The starting design is a nanobody that sits against a largely helical face of the twitching motility protein PilT from Chloroflexota, or possibly of one domain of it. This account rests on computed structures and predicted binding, with nothing drawn from an assay.

Target sequence: MTNKGKFVLDTNVIVSAVLMKKSVARQAFDTASQTGDILLSTDVIDELQEVLSRPAFDRYVDEEDRIKFLALLVKESTLIEISEKVTECRDPKDDKFLELAVNGKADLIISGDKDLQVLHPFRGIDILSPREFLDKPS

Starting nanobody: QVQLQESGGGLVQAGGSLRLSCAASGSTFSIIVVGWYRQAPGKQRELVAVILRGRTWYADSVKGRFTISRDNAKNTVYLQMDSLRPEDTAVYYCNAALRDGVRADYWGQGTQVTVSS

The predicted pose of the binder on its target:
């Protein structure tokens, strides 16, 4: 069995994957989980829990099912402890994805955020959109 | 080394109650998410309840009868099972993601719940 990649997905990709079954974000999420390991940190989990608890999303997916999705994602993911801090992004809230990728030795960050993509490649870590990830051969 | 231990199973009459416990032992850590699964003879293992930082989900077959909760001080998660039915007879397993930074897939050995008519 070949060694598969280690992936970081930003919050928006994961939230879109939960809410929209036929989205590019969902396809990227499914491909990442099937072909490699998704990495998470407690800071990313906290953000996901906060965002996925918002009542505005009730019209798309029941809150209980959004929580089930997150719980199963955490179970299936590799949890990374952050020891090295990273401060690079124009929006400091996004530094957590770089920190996760660095501490977890990720191969790739999957994000549609232009402020993250402009840093590509960051310390040897690729930063690709969901579409670019799906179009890239493994 | 992390180990999960279920307890609280046993024999109970239909309509009765049991409380299962899932305790983590080994190094100091925090439980992030716990799922309770069950497996009846000849059936596939099924998820019945989940708790993630105080938010819960229940399968339709147990909603309103089972309650998952956690005691952060004891690092323990509970499954309160009320109004038990013979169909609830199964081995119950807890599965947890823990904050140890390595692997999020820890399983207990299971506890038998038998509900008689």
């Amino acid at each position: 069995m070949t060694n598969k990649g280690k992936f970081v997905l930003d919050t928006n990709v994961i939230v879109s994957a939960v809410l929209m079954k036929k989205s590019v974000a969902r396809q990227a999420f499914d491909t990442a989980s099937q072909t490699g390991d998704i990495l998470l940190s407690t800071d990313v989990i906290d953000e996901l829990q906060e965002v996925l608890s918002r009542p505005a999303f009730d019209r798309y997916v029941d809150e209980e099912d959004r929580i089930k999705f997150l719980a199963l994602l955490v179970k299936e993911s590799t949890l990374i402890e952050i020891s090295e801090k990273v401060t690079e992004c124009r929006d400091p809230k996004d530094d957590k994805f770089l920190e996760l990728a660095v501490n977890g030795k990720a191969d790739l960050i999957i994000s549609g955020d232009k402020d993250l993509q402009v840093l590509h490649p960051f310390r040897g870590i690729d930063i690709l959109s969901p579409r670019e990830f799906l179009d890239k051969p493994s | 080394q992390v180990q999960l231990q279920e307890s609280g199973g046993g024999l109970v009459q239909a309509g009765g109650s049991l409380r299962l416990s899932c305790a983590a032992s080994g190094s100091t850590f925090s439980i992030i998410v716990v799922g309770w699964y069950r497996q009846a003879p000849g059936k596939q293992r099924e998820l019945v309840a989940v708790i993630l930082r105080g938010r819960t989900w229940y399968a339709d077959s147990v909603k309103g009868r089972f309650t998952i909760s956690r005691d952060n001080a004891k690092n323990t998660v509970y499954l309160q099972m009320d109004s038990l039915r013979p169909e609830d007879t199964a081995v119950y397993y807890c599965n947890a993601a823990l904050r140890d930074g390595v692997r999020a897939d820890y399983w207990g050995q299971g506890t038998q719940v038998t509900v008689s008519s």

Numbering runs sequentially along each chain. The binder's CDR2 supplies many of the contacts, with Leu52 against the target's Leu70 and Ala71, and Trp57 against its Glu64 and Lys68. The binder's Arg53, Arg55 and framework Lys63 form salt bridges to the target's Asp46, Glu63 and Glu64, respectively. CDR1 rests on the target's Ala71 and Val74, while CDR3 reaches its Thr42 and Lys75. Every swap is made in the binder, starting from the best design so far and compared with it.

The first mutant changes Arg53 to Lys and Arg55 to Lys. Besides their salt bridges, Arg53 lies against the target's Gln49, and Arg55 meets its Ile67 and hydrogen-bonds to its Ser53. The mutant is predicted to bind better, and both swaps are kept. The salt bridges survive, Lys53 adds a backbone hydrogen bond to Gln49, and the bond to Ser53 goes. Lysine may supply the same charge with an easier fit, though neither swap is tested alone.

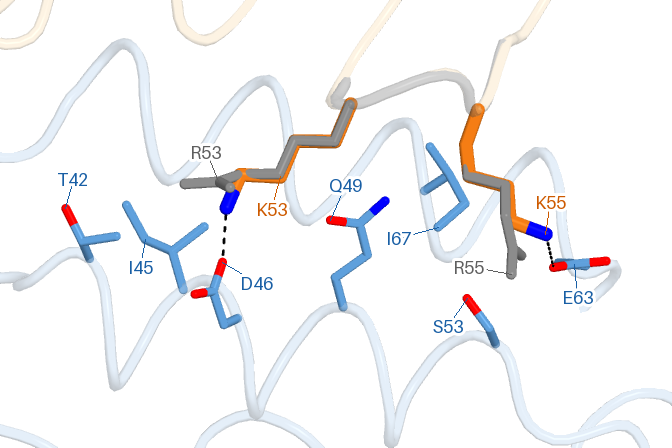
Arg53 to Lys and Arg55 to Lys near the target's Asp46, Gln49 and Glu63, with old side chains gray, new ones orange and target residues blue. Only one of the repeated predictions is pictured each time, with dashes for its possible hydrogen bonds; the text goes by what most predictions agree on, which may be fewer bonds.

Trp57 to Arg replaces a ring that lies against the target's Glu64 and Lys68 and now also hydrogen-bonds to its Asp65. Predicted binding is far weaker, and the swap is dropped. The model finds no convincing placement for the binder. Despite the nearby acids, a positive charge is apparently no substitute for a broad aromatic surface.

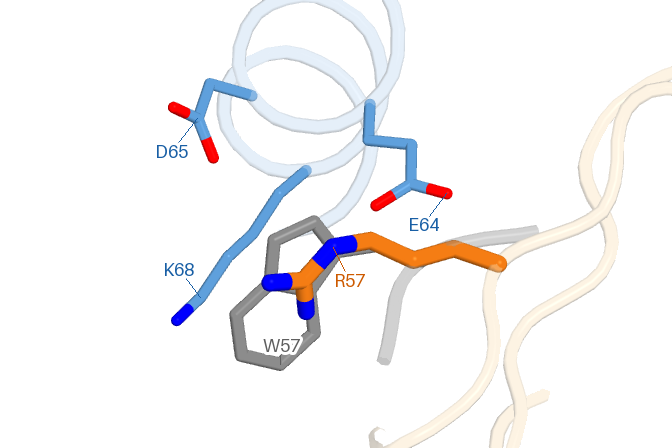
Trp57 to Arg beside the target's Glu64, Asp65 and Lys68.

In CDR3, Ala104 to Gln lengthens a residue that only grazes the target's Lys75, Ser77 and Leu79. The mutant ranks about level and is not kept. Glutamine reaches the target's Thr78 and Leu79, but contact at this edge seems to add little.

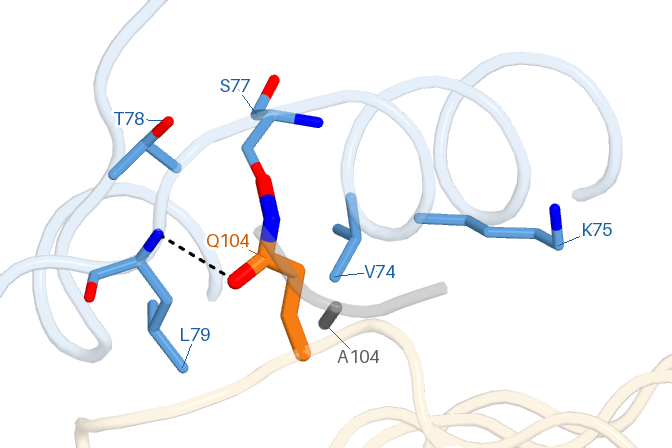
Ala104 to Gln with the target's Lys75, Ser77, Thr78 and Leu79.

Ile32 to Leu reshapes a CDR1 side chain in faint contact with the target's Val74 and Leu79. Predicted affinity is essentially unchanged, so isoleucine stays. Leucine brushes the target's Ile45 and Leu79, apparently trading one loose hydrophobic contact for another.

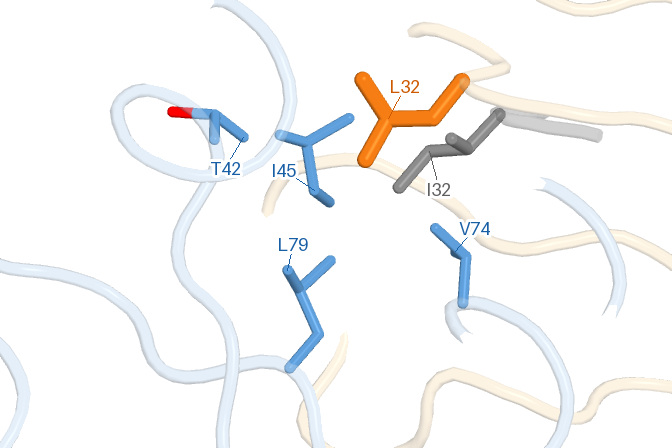
Ile32 to Leu among the target's Ile45, Val74 and Leu79.

Val50 to Ser comes paired with Arg103 to His. The CDR2 valine skims the target's Ala71, and the CDR3 arginine has no stable partner. This mutant is much less likely to bind, by the model, and is discarded. Its position on the target is uncertain, and the sparse original contacts do not explain so large a loss.

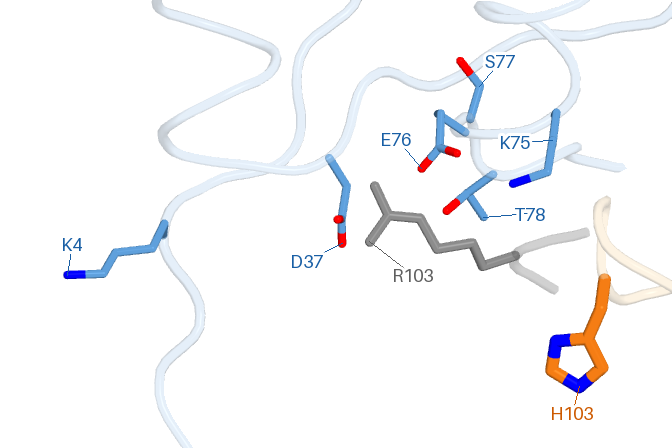
Arg103 to His near the target's Asp37, Glu76 and Ser77.

Ala97 to Trp and Gly101 to Val add bulk to CDR3, where the alanine lightly touches the target's Val74 and Lys75, and the glycine its Leu79. The pair is expected to reduce affinity and is left behind. Tryptophan spreads over the target's Thr42, Ile45, Val74 and Leu79, while valine remains marginal. Strain in the loop may outweigh the added contact.

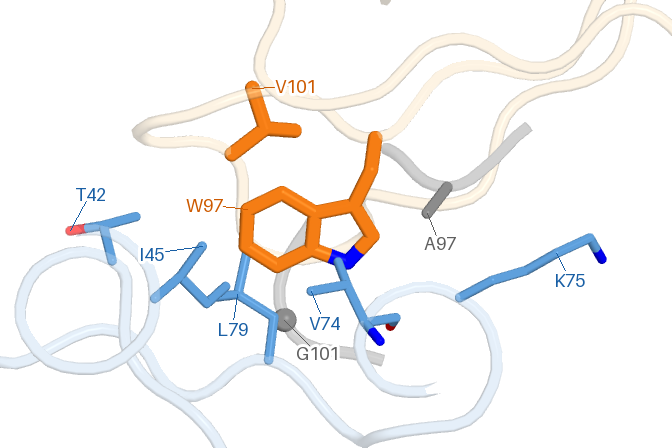
Ala97 to Trp and Gly101 to Val with the target's Thr42, Ile45, Val74 and Leu79.

Val33 to Thr puts a hydroxyl on a CDR1 residue that rests against the target's Ala71 and Val74. The mutant ranks higher and becomes the best design so far. Threonine retains only the Val74 contact, and the binder's Leu52 loses a backbone hydrogen bond to the target's Gln49. The contacts leave the gain unexplained.

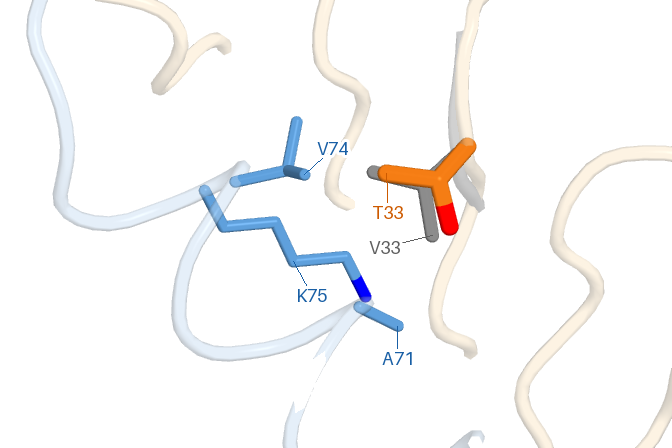
Val33 to Thr beside the target's Ala71, Val74 and Lys75.

Another mutant combines Val34 to Phe with Arg103 to Lys. The CDR1 valine makes no lasting contact, but the arginine now forms salt bridges to the target's Asp37 and Glu76 and a hydrogen bond to the Glu76 backbone. The mutant is predicted to bind worse and is set aside. Lysine keeps the hydrogen bond but neither bridge, and phenylalanine finds no partner. The binder's Thr33 also leaves the target's Val74, so lost charge pairing and a disturbed CDR1 are both possible causes.

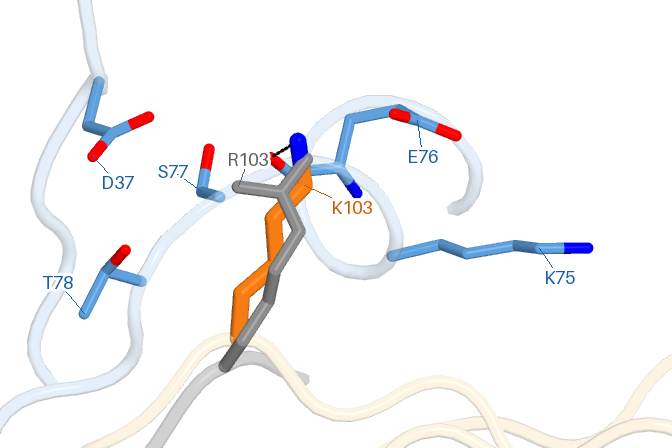
Arg103 to Lys with the target's Asp37, Lys75 and Glu76.

Tyr58 to Trp and Arg99 to His alter a CDR2 residue that grazes the target's Glu64 and a CDR3 residue that leans on its Thr42. Predicted binding is weaker, and neither is retained. Both contacts persist, offering no clear explanation, although histidine gives up a dependable positive charge near an acidic surface.

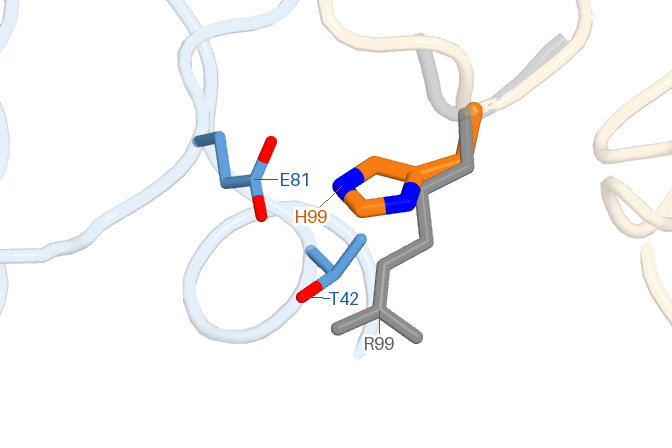
Arg99 to His near the target's Thr42 and Glu81.

Val34 to Asp brings a charge to a position with no regular target partner. The model rates binding about the same, and valine stays. Aspartate just reaches the target's Lys75 without forming a salt bridge, and small contact changes elsewhere bring no net benefit.

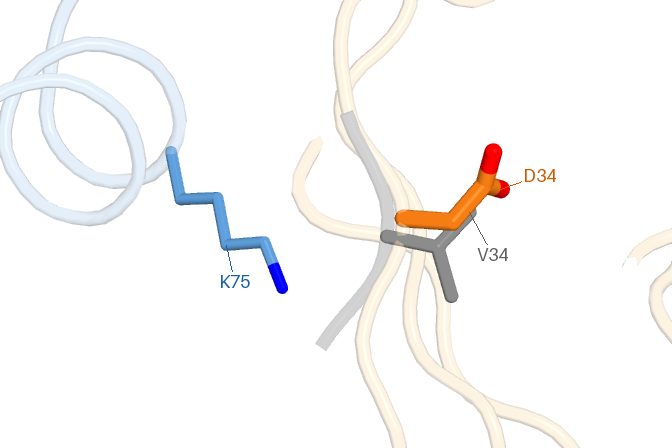
Val34 to Asp near the target's Lys75.

Leu52 to Gly removes the side chain that covers the target's Leu70 and Ala71. The mutant ranks far lower and is abandoned. No reliable binding arrangement emerges, which suggests that leucine anchors CDR2 on this hydrophobic patch.

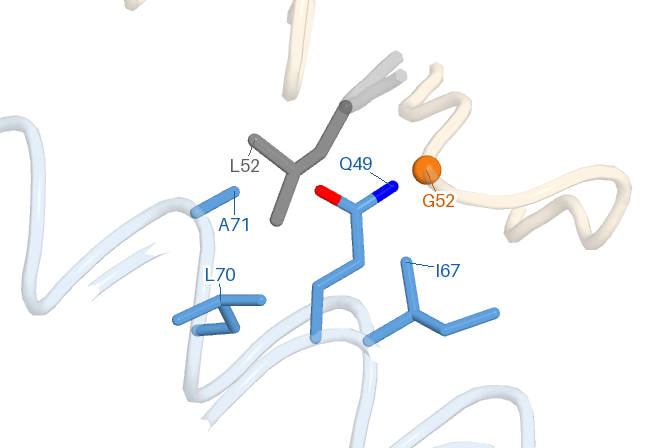
Leu52 to Gly with the target's Gln49, Ile67, Leu70 and Ala71.

Gly35 to Asn accompanies Asn95 to Gln. The CDR1 glycine has no steady contact, while the CDR3 asparagine lies against the target's Lys75. Together the swaps are expected to enhance affinity, and the mutant becomes the best design so far. Gln95 stays on Lys75, and Asn35 lightly meets the target's Ala71, Leu72 and Lys75. The binder's Ile32 and Tyr37 gain contacts with the target's Ile45 and Lys75, respectively, and its Thr33 moves from Val74 to Ala71. The pair may fill space along the helix and settle its neighbors.

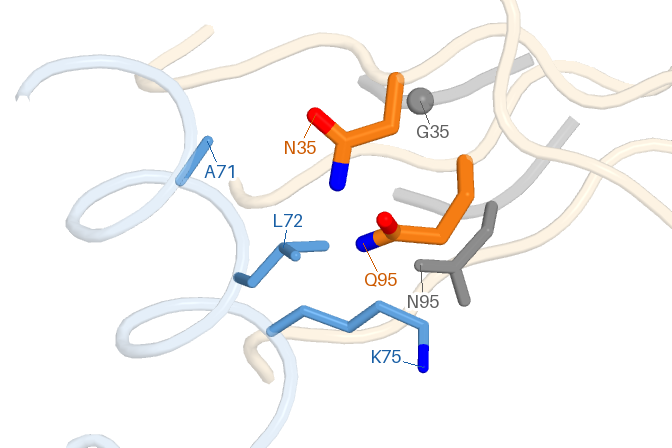
Gly35 to Asn and Asn95 to Gln beside the target's Ala71, Leu72 and Lys75.

Leu98 to Ala trims a CDR3 residue that scarcely meets the target's Leu79. By the model, this mutant is less likely to bind, so leucine stays. The faint contact remains, but the binder's Arg99 loses a salt bridge to the target's Asp46, Gly101 a backbone hydrogen bond to its Glu81, and Ala104 a contact with its Val74. Leucine probably holds the loop in shape.

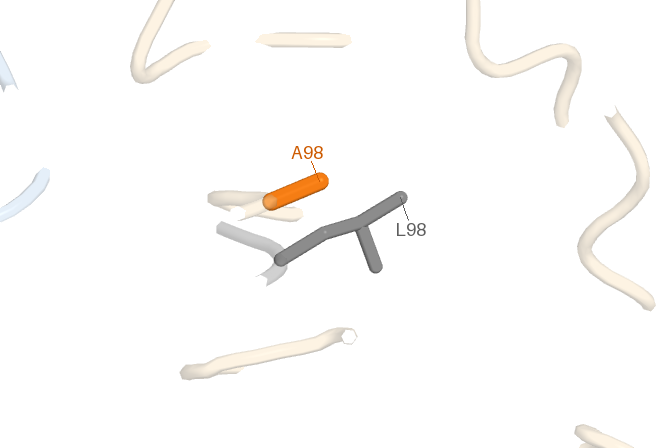
Leu98 to Ala, with no target residue near enough to draw.

Lys55 to Pro is made with Asp105 to Leu. The lysine pairs with the target's Glu63 and lies against its Ile67, while the CDR3 aspartate now only grazes its Lys75. The mutant is predicted to bind much worse and is dropped. Proline keeps the Ile67 contact but loses the salt bridge, leucine meets the target's Leu79, and the binder shifts, drawing Thr33 and Leu52 off the target's Ala71. Lost charge or a constrained CDR2 backbone could contribute, but the swaps cannot be separated.

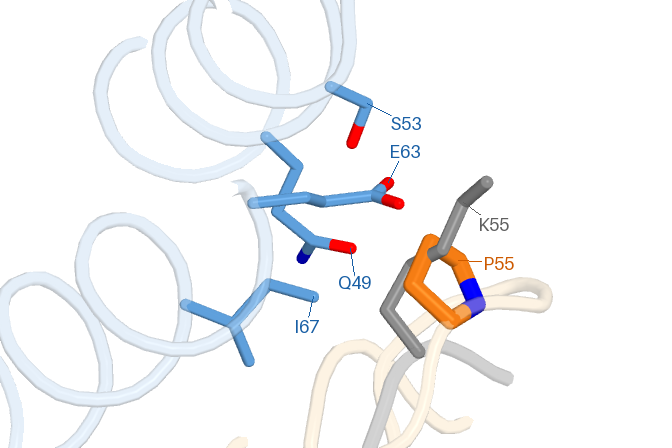
Lys55 to Pro near the target's Ser53, Glu63 and Ile67.

Leu52 to His is combined with Gly101 to Asp. The leucine sits on the target's Gln49, Leu70 and Ala71, and the glycine makes a backbone-to-backbone hydrogen bond with its Glu81. Predicted affinity falls sharply, and both swaps are discarded. The model cannot place this binder with confidence. A polar ring probably suits the hydrophobic patch poorly, and aspartate may also repel Glu81.

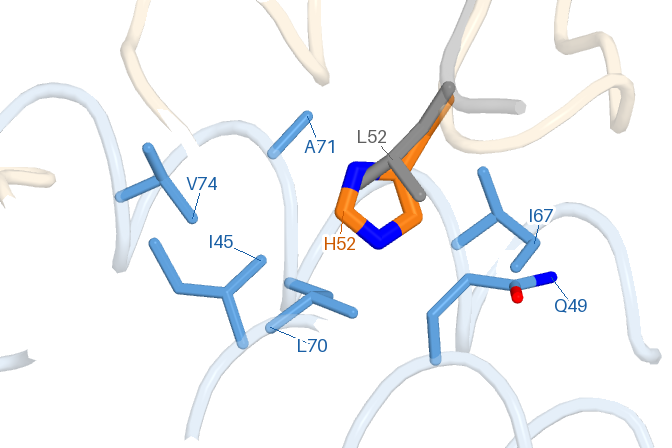
Leu52 to His, overlaid on the earlier design's pose, with the target's Gln49, Leu70 and Ala71.

Gly101 to Tyr and Ala104 to Thr replace the glycine bonded to the target's Glu81 and an alanine now resting on its Val74 and Lys75. The mutant ranks about the same and is not adopted. Tyrosine trades the backbone bond for packing on the target's Thr42 and Leu79 through Glu81, and threonine adds hydrogen bonds to the backbone of its Val74, Lys75 and Ser77. The binder's Tyr37 leaves Lys75, and gains and losses may simply cancel.

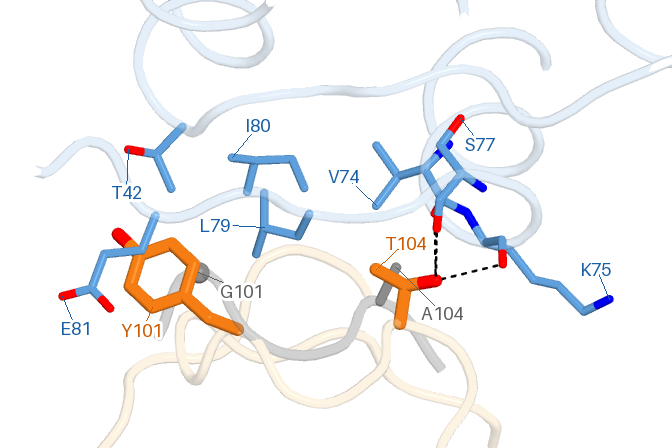
Gly101 to Tyr and Ala104 to Thr with the target's Val74, Lys75, Leu79 and Glu81.

The best design overall carries Val33 to Thr, Gly35 to Asn, Arg53 to Lys, Arg55 to Lys and Asn95 to Gln. It is predicted to bind far better than the start, with a confidently modelled interface.

Final nanobody: QVQLQESGGGLVQAGGSLRLSCAASGSTFSIITVNWYRQAPGKQRELVAVILKGKTWYADSVKGRFTISRDNAKNTVYLQMDSLRPEDTAVYYCQAALRDGVRADYWGQGTQVTVSS

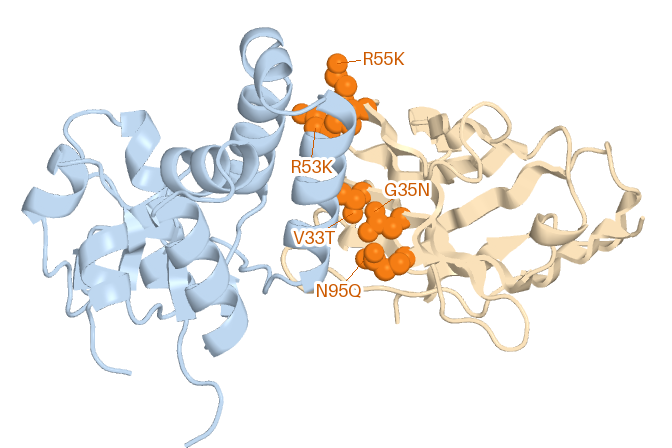
The final complex, with the target pale blue, the binder pale orange and side chains that differ from the start as orange spheres.

Against this target, the predictions favor two anchors in the binder's CDR2: an aliphatic Leu52 over the target's Leu70 and Ala71, and an aromatic Trp57 against its Glu64 and Lys68. They favor positive side chains around these, with the binder's Lys55, Lys63 and Arg99 pairing with the target's Glu63, Glu64 and Asp46, and Lys53 beside its Gln49. Along the target's helix from Ala71 to Lys75, they prefer modest polar residues at binder positions 33, 35 and 95, with Leu98 kept for its apparent support of CDR3. They disfavor stripping either anchor or making it more polar, and, less certainly, putting proline at binder position 55 or replacing Arg99 or Arg103. Extra CDR3 bulk toward the target's Leu79 adds contacts without improving predicted binding.